# Nanobody replacements against a GSKIP domain-containing protein

The target was a GSKIP domain-containing protein from Flustrina.

Target sequence: MEDYDLRNECSRIITEIQPHVSSAEVSKTLEYTYSVAHMNLVTKEDIKMCVRLTARGFEIVGDEFDTANKEPTITYELIDQLLSDLSPKYRESFSYLLAQKLQNLQ

Starting nanobody, numbered sequentially along the chain: EVQLVESGGGLVQPGGSLRLSCAASGVDLSRYISGWFRQAPGKGREFVATHFPTKTGDRTNYADSVKGRFTISRDNAGNSVYLQMNSLRAEDTAVYYCLFARLLGGSPSRLLIYWGQGTQVTVSS

This is the structural model for those sequences.
Amino acid sequence: MEDYDLRNECSRIITEIQPHVSSAEVSKTLEYTYSVAHMNLVTKEDIKMCVRLTARGFEIVGDEFDTANKEPTITYELIDQLLSDLSPKYRESFSYLLAQKLQNLQ
Amino acid sequence: EVQLVESGGGLVQPGGSLRLSCAASGVDLSRYISGWFRQAPGKGREFVATHFPTKTGDRTNYADSVKGRFTISRDNAGNSVYLQMNSLRAEDTAVYYCLFARLLGGSPSRLLIYWGQGTQVTVSS
């Protein structure tokens, strides 16, 4: 089995989504290992959340940074699904980037 | 090999309707945002609609010029996307392209985009 390290996936995701959220960072206090990672997000609507990444996917585990006190009811396979569900401004930001890229089609 | 095949274009009178289809192969659509754009002769490319696959419902975004008249949808299998165009106007005349897009990992300003060859829609008396 190829090396499967969720820290690498979490880092890539944080970089990928930065332009479409107010902030995204690895949690400084919660588990961040090969098999479990946590990140703190603020949407452009100013909604704070703490998201856990495991082999099962992405789950919102807190309403504040560095907090894992909620029992999630939804597991998302992709961070895009989570953000598209919760953040209209994420969808707008993605659409703006898409429109910019379309201008370069020949 | 990734292939996108658009269909459903044609000649229609003002006020009429058309349904465009886009069938995809060689790609897992569950990982992609779906959309349509158009280009009229002598004009730039215009975003038309996007469909964001989500867990709690469908989320869409429309250009103001088509809102209320056009509806994007996607079949349950995730392999096809549609554009229902109602109340067509002369200014909707364009080549319509479907696209599928997602963010590239590690590159916040880059998209992976696939698009088709386009299908002509002509709205004329």

Nothing was tested at the bench; all structures and effects on binding are computed predictions.

## 1. P108->L

The binder's P108, in CDR3, lay against target T15, E16 and P19. For binding to the target, P108->L was predicted to be beneficial, and the mutant became the parent sequence. Leucine packed against target E16, I17 and F94 and made a backbone hydrogen bond to E16. Reaching that hydrophobic patch probably outweighed the hydrogen bonds lost at binder N61 and S109.

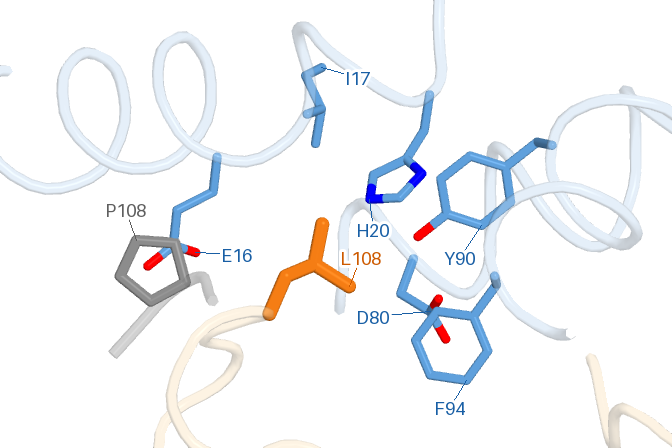
P108->L near target E16, I17 and F94, with the old side chain gray (overlaid on the new pose), the new one orange and target residues blue. In every panel, a dashed line is a polar contact in that particular model; some don't hold up in repeat predictions, and the text doesn't count them.

## 2. S109->I

Next door, binder S109 hydrogen-bonded to target E16. With S109->I, the binder was expected to bind about as avidly as the parent sequence, which was retained. Isoleucine packed against E16 instead, and its backbone bonded to target K101, apparently an even trade.

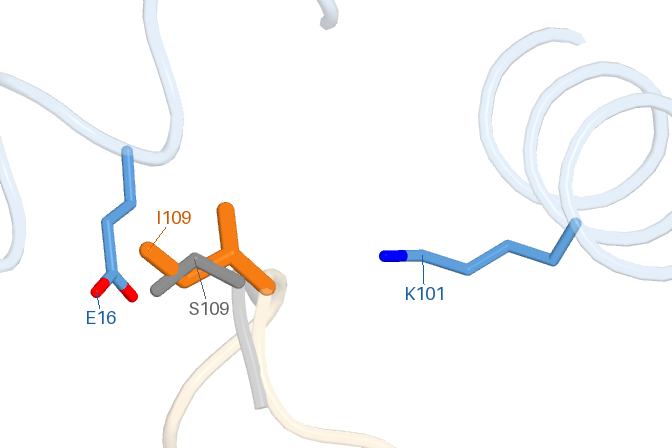
S109->I with target E16 and K101.

## 3. F52->L

In CDR2, binder F52 rested on target S84, R91 and F94. When F52->L was introduced, predicted binding declined sharply, and the replacement was dropped. The mutant could not be placed reliably on the target. Leucine is hydrophobic but lacks a broad, flat ring, which may be what this surface needs.

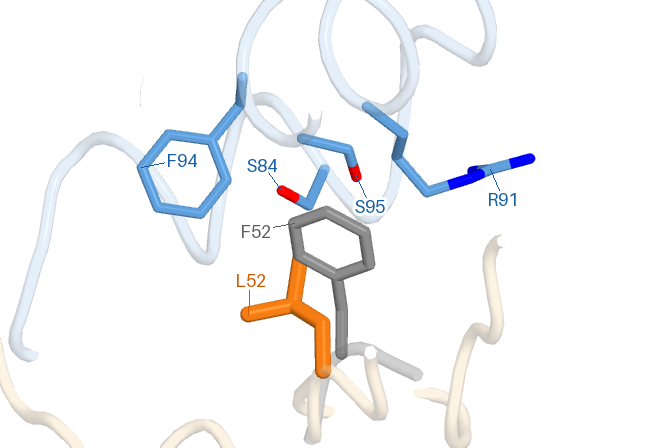
F52->L with target S84, R91, F94 and S95.

## 4. F52->M + R59->D + L99->T

Besides F52, this mutant changed binder R59 in CDR2, which salt-bridged target D85 and lay against R91, and L99 in CDR3, which touched target L102. It was classed as strongly affinity-reducing in the prediction and set aside. No dependable pose emerged. Losing the ring, putting an acid near D85 and shortening a hydrophobic contact could each have contributed.

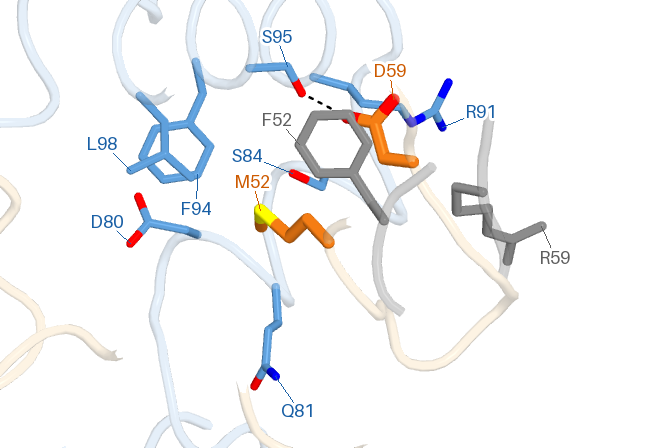
F52->M and R59->D near target S84, R91 and F94.

## 5. L103->P + G106->N + I113->L

In the binder's CDR3, L103 contacted target D80 and F94, G106 grazed R12, E16 and L78, and I113 leaned on K101. Modelled binding by this mutant resembled that of the parent sequence, which stayed. The new asparagine hydrogen-bonded to target E9 and the I79 backbone and packed against I13, F58 and L78. However, the proline lost F94 and the leucine made only glancing contacts, so gains and losses may have cancelled.

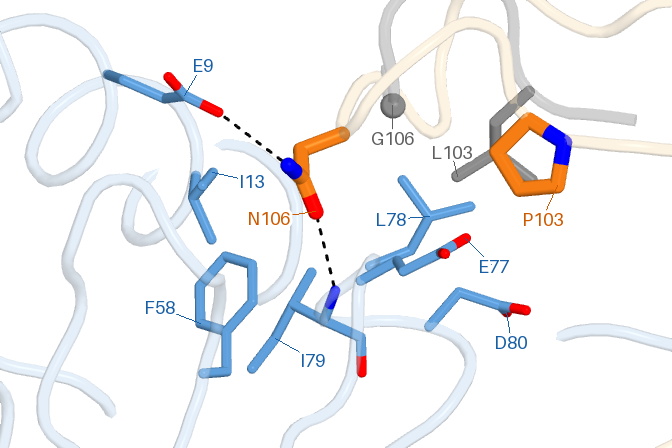
G106->N and L103->P near target E9, I13, F58, L78, I79 and D80.

## 6. T50->I + F52->I + I113->V

Binder T50, in CDR2, hydrogen-bonded to target S95, while F52 sat on S84, R91 and F94, and I113 on K101. The mutant's affinity was estimated to be far lower than that of the parent sequence, and it was discarded. Its position on the target was uncertain. Ring loss was again a suspect, although the removal of T50's hydroxyl and the shortening at 113 could also have mattered.

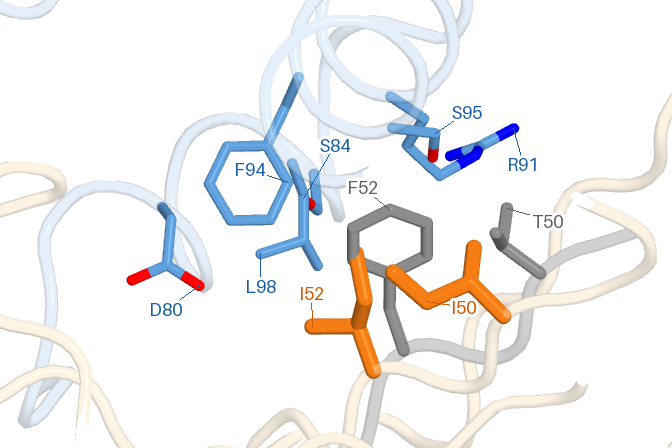
F52->I and T50->I near target S84, R91, F94 and S95.

## 7. F52->W

Here the binder's phenylalanine against target S84, R91 and F94 gave way to tryptophan. The replacement was predicted to be neutral for binding and was not adopted. Tryptophan kept all three partners, though binder R31 lost its salt bridge to target E77 and R59 its bond to the D85 backbone. A larger aromatic face evidently could do the same job.

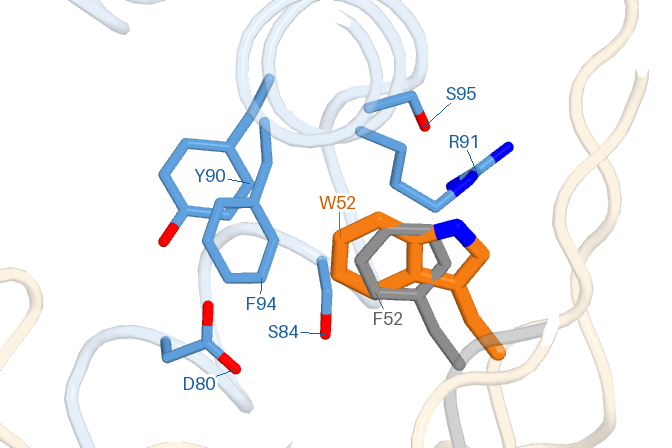
F52->W with target S84, R91 and F94 among the surrounding residues.

## 8. K55->P + S109->I + I113->M

Binder K55, in CDR2, lay along target I74 and Y76; S109 bonded to E16, and I113 touched K101. This mutant was expected to bind more avidly than the parent sequence and took its place, carrying all three replacements forward.

Proline kept the contact with target Y76, isoleucine packed on E16, and methionine reached L102 as well as K101. Since S109->I alone had looked neutral, a stiffer CDR2 or methionine's longer reach were plausible explanations, but neither was tested separately.

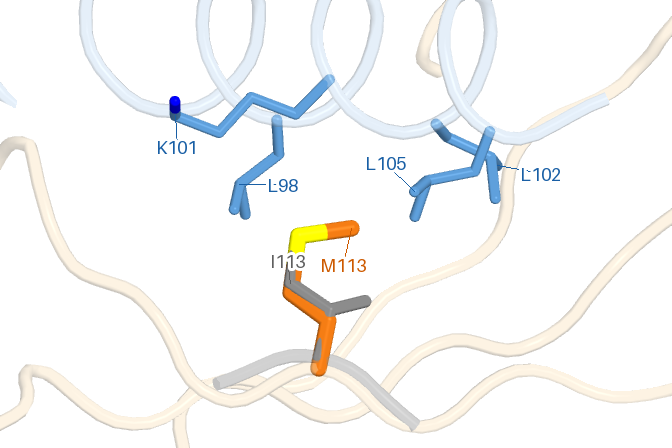
I113->M with target L98, K101, L102 and L105.

## 9. F52->T

In the new parent sequence, binder F52 still covered target S84, R91 and F94. With F52->T introduced, computed binding declined, and phenylalanine stayed. Threonine reached only S84. It was presumably too small to stand in for a ring lying against the arginine and phenylalanine of the target helix.

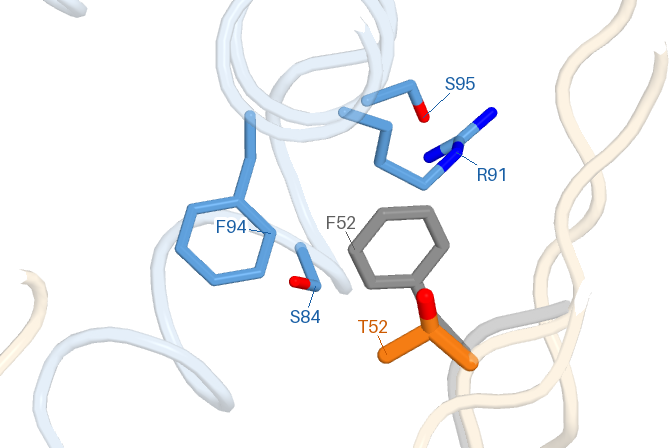
F52->T with target S84, R91, F94 and S95.

## 10. R59->I

Binder R59 engaged target D85 through a salt bridge, a hydrogen bond to its backbone and packing, and also lay against the like-charged R91. The prediction classed R59->I as strongly affinity-reducing, so it was rejected. Isoleucine touched S84 and R91 but not D85, and the pose shifted, taking binder I33 off target F94 and binder F37 off L98 and A99. The grip on D85 seemed to matter more than any repulsion from R91.

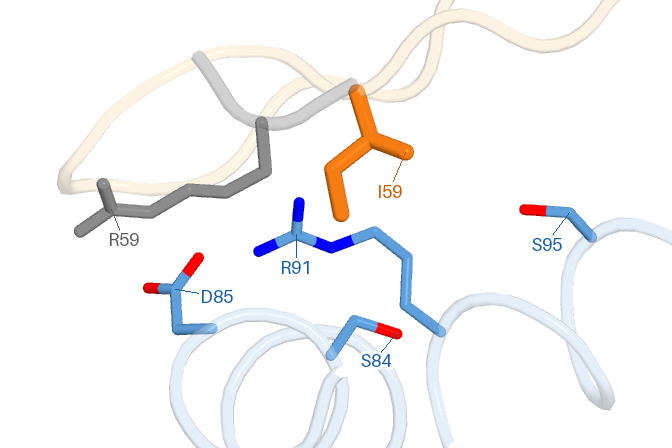
R59->I with target S84, D85, R91 and S95.

## 11. F52->Y + L99->F + I109->V

Binder F52 contacted target S84, R91 and F94, L99 met L98 and L102, and I109 lay on E16. Predicted binding by this mutant trailed that of the parent sequence, which was kept. All three positions held their partners, and tyrosine added hydrogen bonds to target S95 and the R91 backbone. Yet binder F37 lost target L98 and A99. The bulkier residue at 99 may have crowded it, though no single replacement could be blamed.

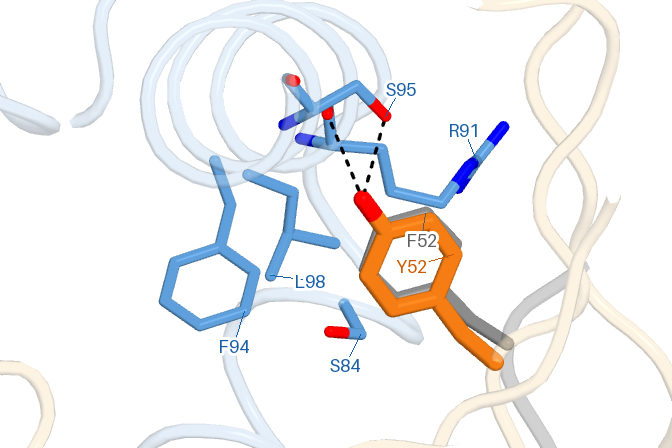
F52->Y with target S84, R91, F94, S95 and L98.

## 12. I109->L

Binder I109 packed only against target E16. The I109->L mutant's affinity was estimated to be close to that of the parent sequence, so isoleucine remained. Leucine made the same contact. Together with the earlier exchange of serine for isoleucine, this suggested a tolerant position.

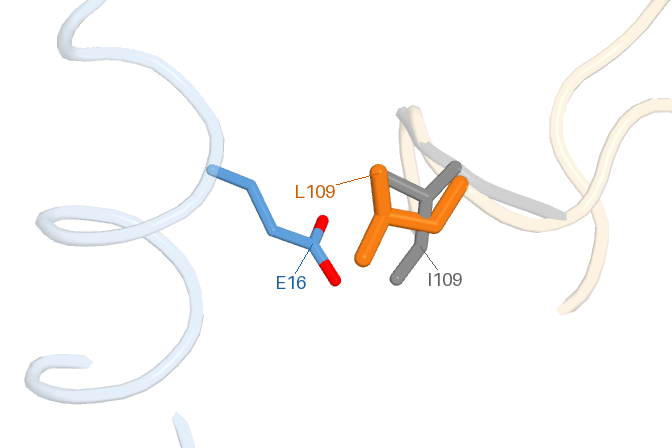
I109->L beside target E16.

## 13. R31->K + L99->F + L108->R

Binder R31, in CDR1, salt-bridged target E77; L99 touched L98 and L102; and L108 nestled against I17, Y90 and F94, its backbone bonded to E16. The combination was predicted to be highly detrimental to binding and was dropped.

Lysine preserved the salt bridge, but phenylalanine lost target L98, and arginine merely brushed E16 and D80. A charge probably suited leucine's hydrophobic site poorly. L99->F may have shared the cost, since binder F37 again lost target L98 and A99.

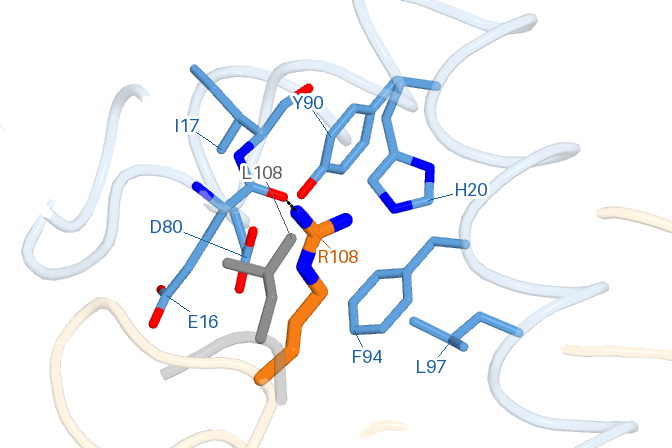
L108->R near target E16, I17, D80, Y90 and F94.

## 14. P55->K + L108->P + M113->I

These replacements restored three starting residues. Binder P55 had touched target Y76, L108 the I17, Y90 and F94 patch, and M113 both K101 and L102. The mutant was expected to bind far less avidly than the parent sequence and was not kept. Lysine bonded to the target's T75 backbone, proline retained only F94, and isoleucine touched L105 instead. Thinner hydrophobic packing along CDR3 was a likely cause.

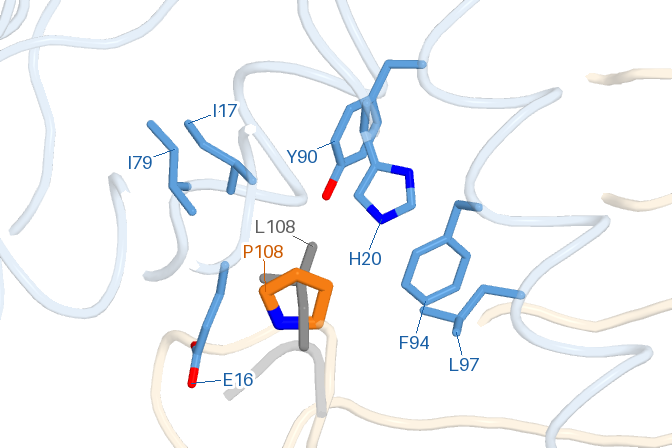
L108->P near target E16, I17, Y90 and F94.

## 15. T56->R

Binder T56, in CDR2, packed against target I74 and D85 and hydrogen-bonded to the latter. On introducing T56->R, modelled binding held steady, and the parent sequence was unchanged. Arginine salt-bridged D85 and bonded to target T73, but binder T54 lost its own bond to D85. With binder R59 already pairing with that acid, another positive charge may have had little to add.

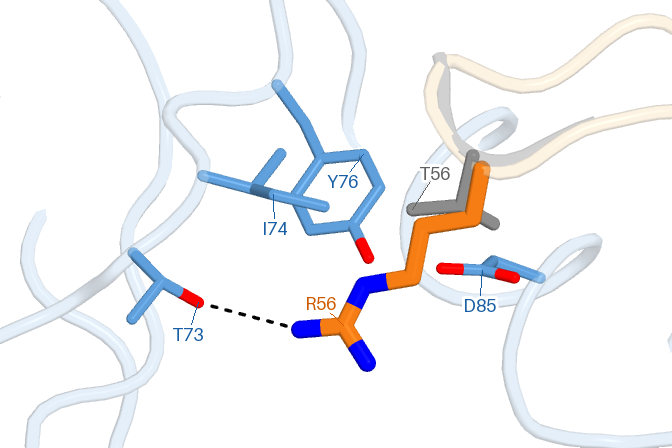
T56->R with target T73, I74, Y76 and D85.

## 16. L108->P

This mutant changed only binder L108, which bonded through its backbone to target E16 and packed against I17, Y90 and F94. It was classed as affinity-reducing in the prediction, and leucine stayed. Proline just skimmed E16, supporting the idea that leucine's reach mattered. The predicted loss was smaller than in mutant 14, suggesting that P55, M113 or both also contributed.

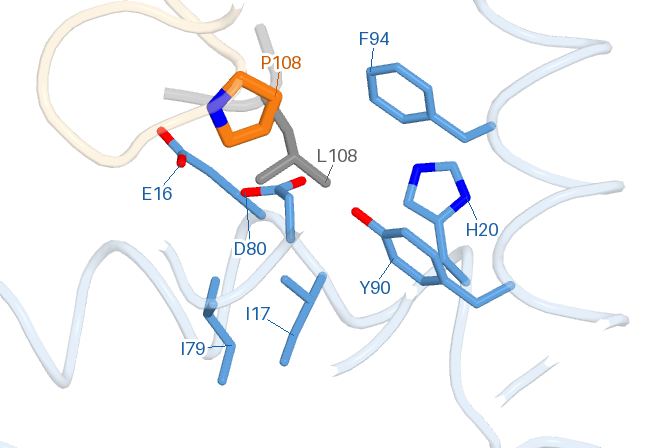
L108->P near target E16, I17, H20, Y90 and F94.

## The best design and what the target wants

The best design was mutant 8, differing from the start by K55->P + P108->L + S109->I + I113->M. It was predicted to bind far better than the starting nanobody, with a confidently modelled interface.

Final sequence: EVQLVESGGGLVQPGGSLRLSCAASGVDLSRYISGWFRQAPGKGREFVATHFPTPTGDRTNYADSVKGRFTISRDNAGNSVYLQMNSLRAEDTAVYYCLFARLLGGSLIRLLMYWGQGTQVTVSS

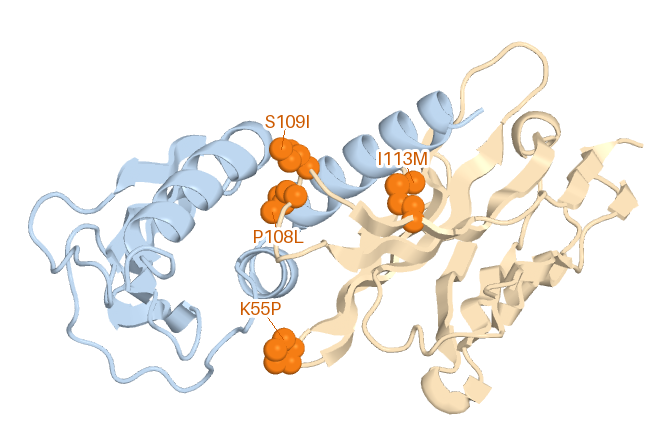
The whole final complex, with the target pale blue, the binder pale orange and side chains that differ from the start as orange spheres.

The predictions favored three features in the binder: an aromatic ring at 52, phenylalanine or tryptophan, against target S84, R91 and F94; arginine at 59 paired with target D85; and leucine at 108 reaching target I17, Y90 and F94. Around these, binder T54 and T56 hydrogen-bonded to D85, while F37, L99, L111, M113 and W115 covered the target helix from F94 to L105. P55 and M113 were favored as part of a combination. Position 109 accepted serine, isoleucine or leucine, and 56 accepted threonine or arginine.

The predictions argued against non-aromatic residues at 52, giving up the D85 salt bridge at 59, and proline at 108. Arginine at 108 and phenylalanine or threonine at 99 also looked unfavorable, though they appeared only alongside other replacements. Extra hydrogen bonds did not by themselves ensure better predicted binding when existing packing was lost.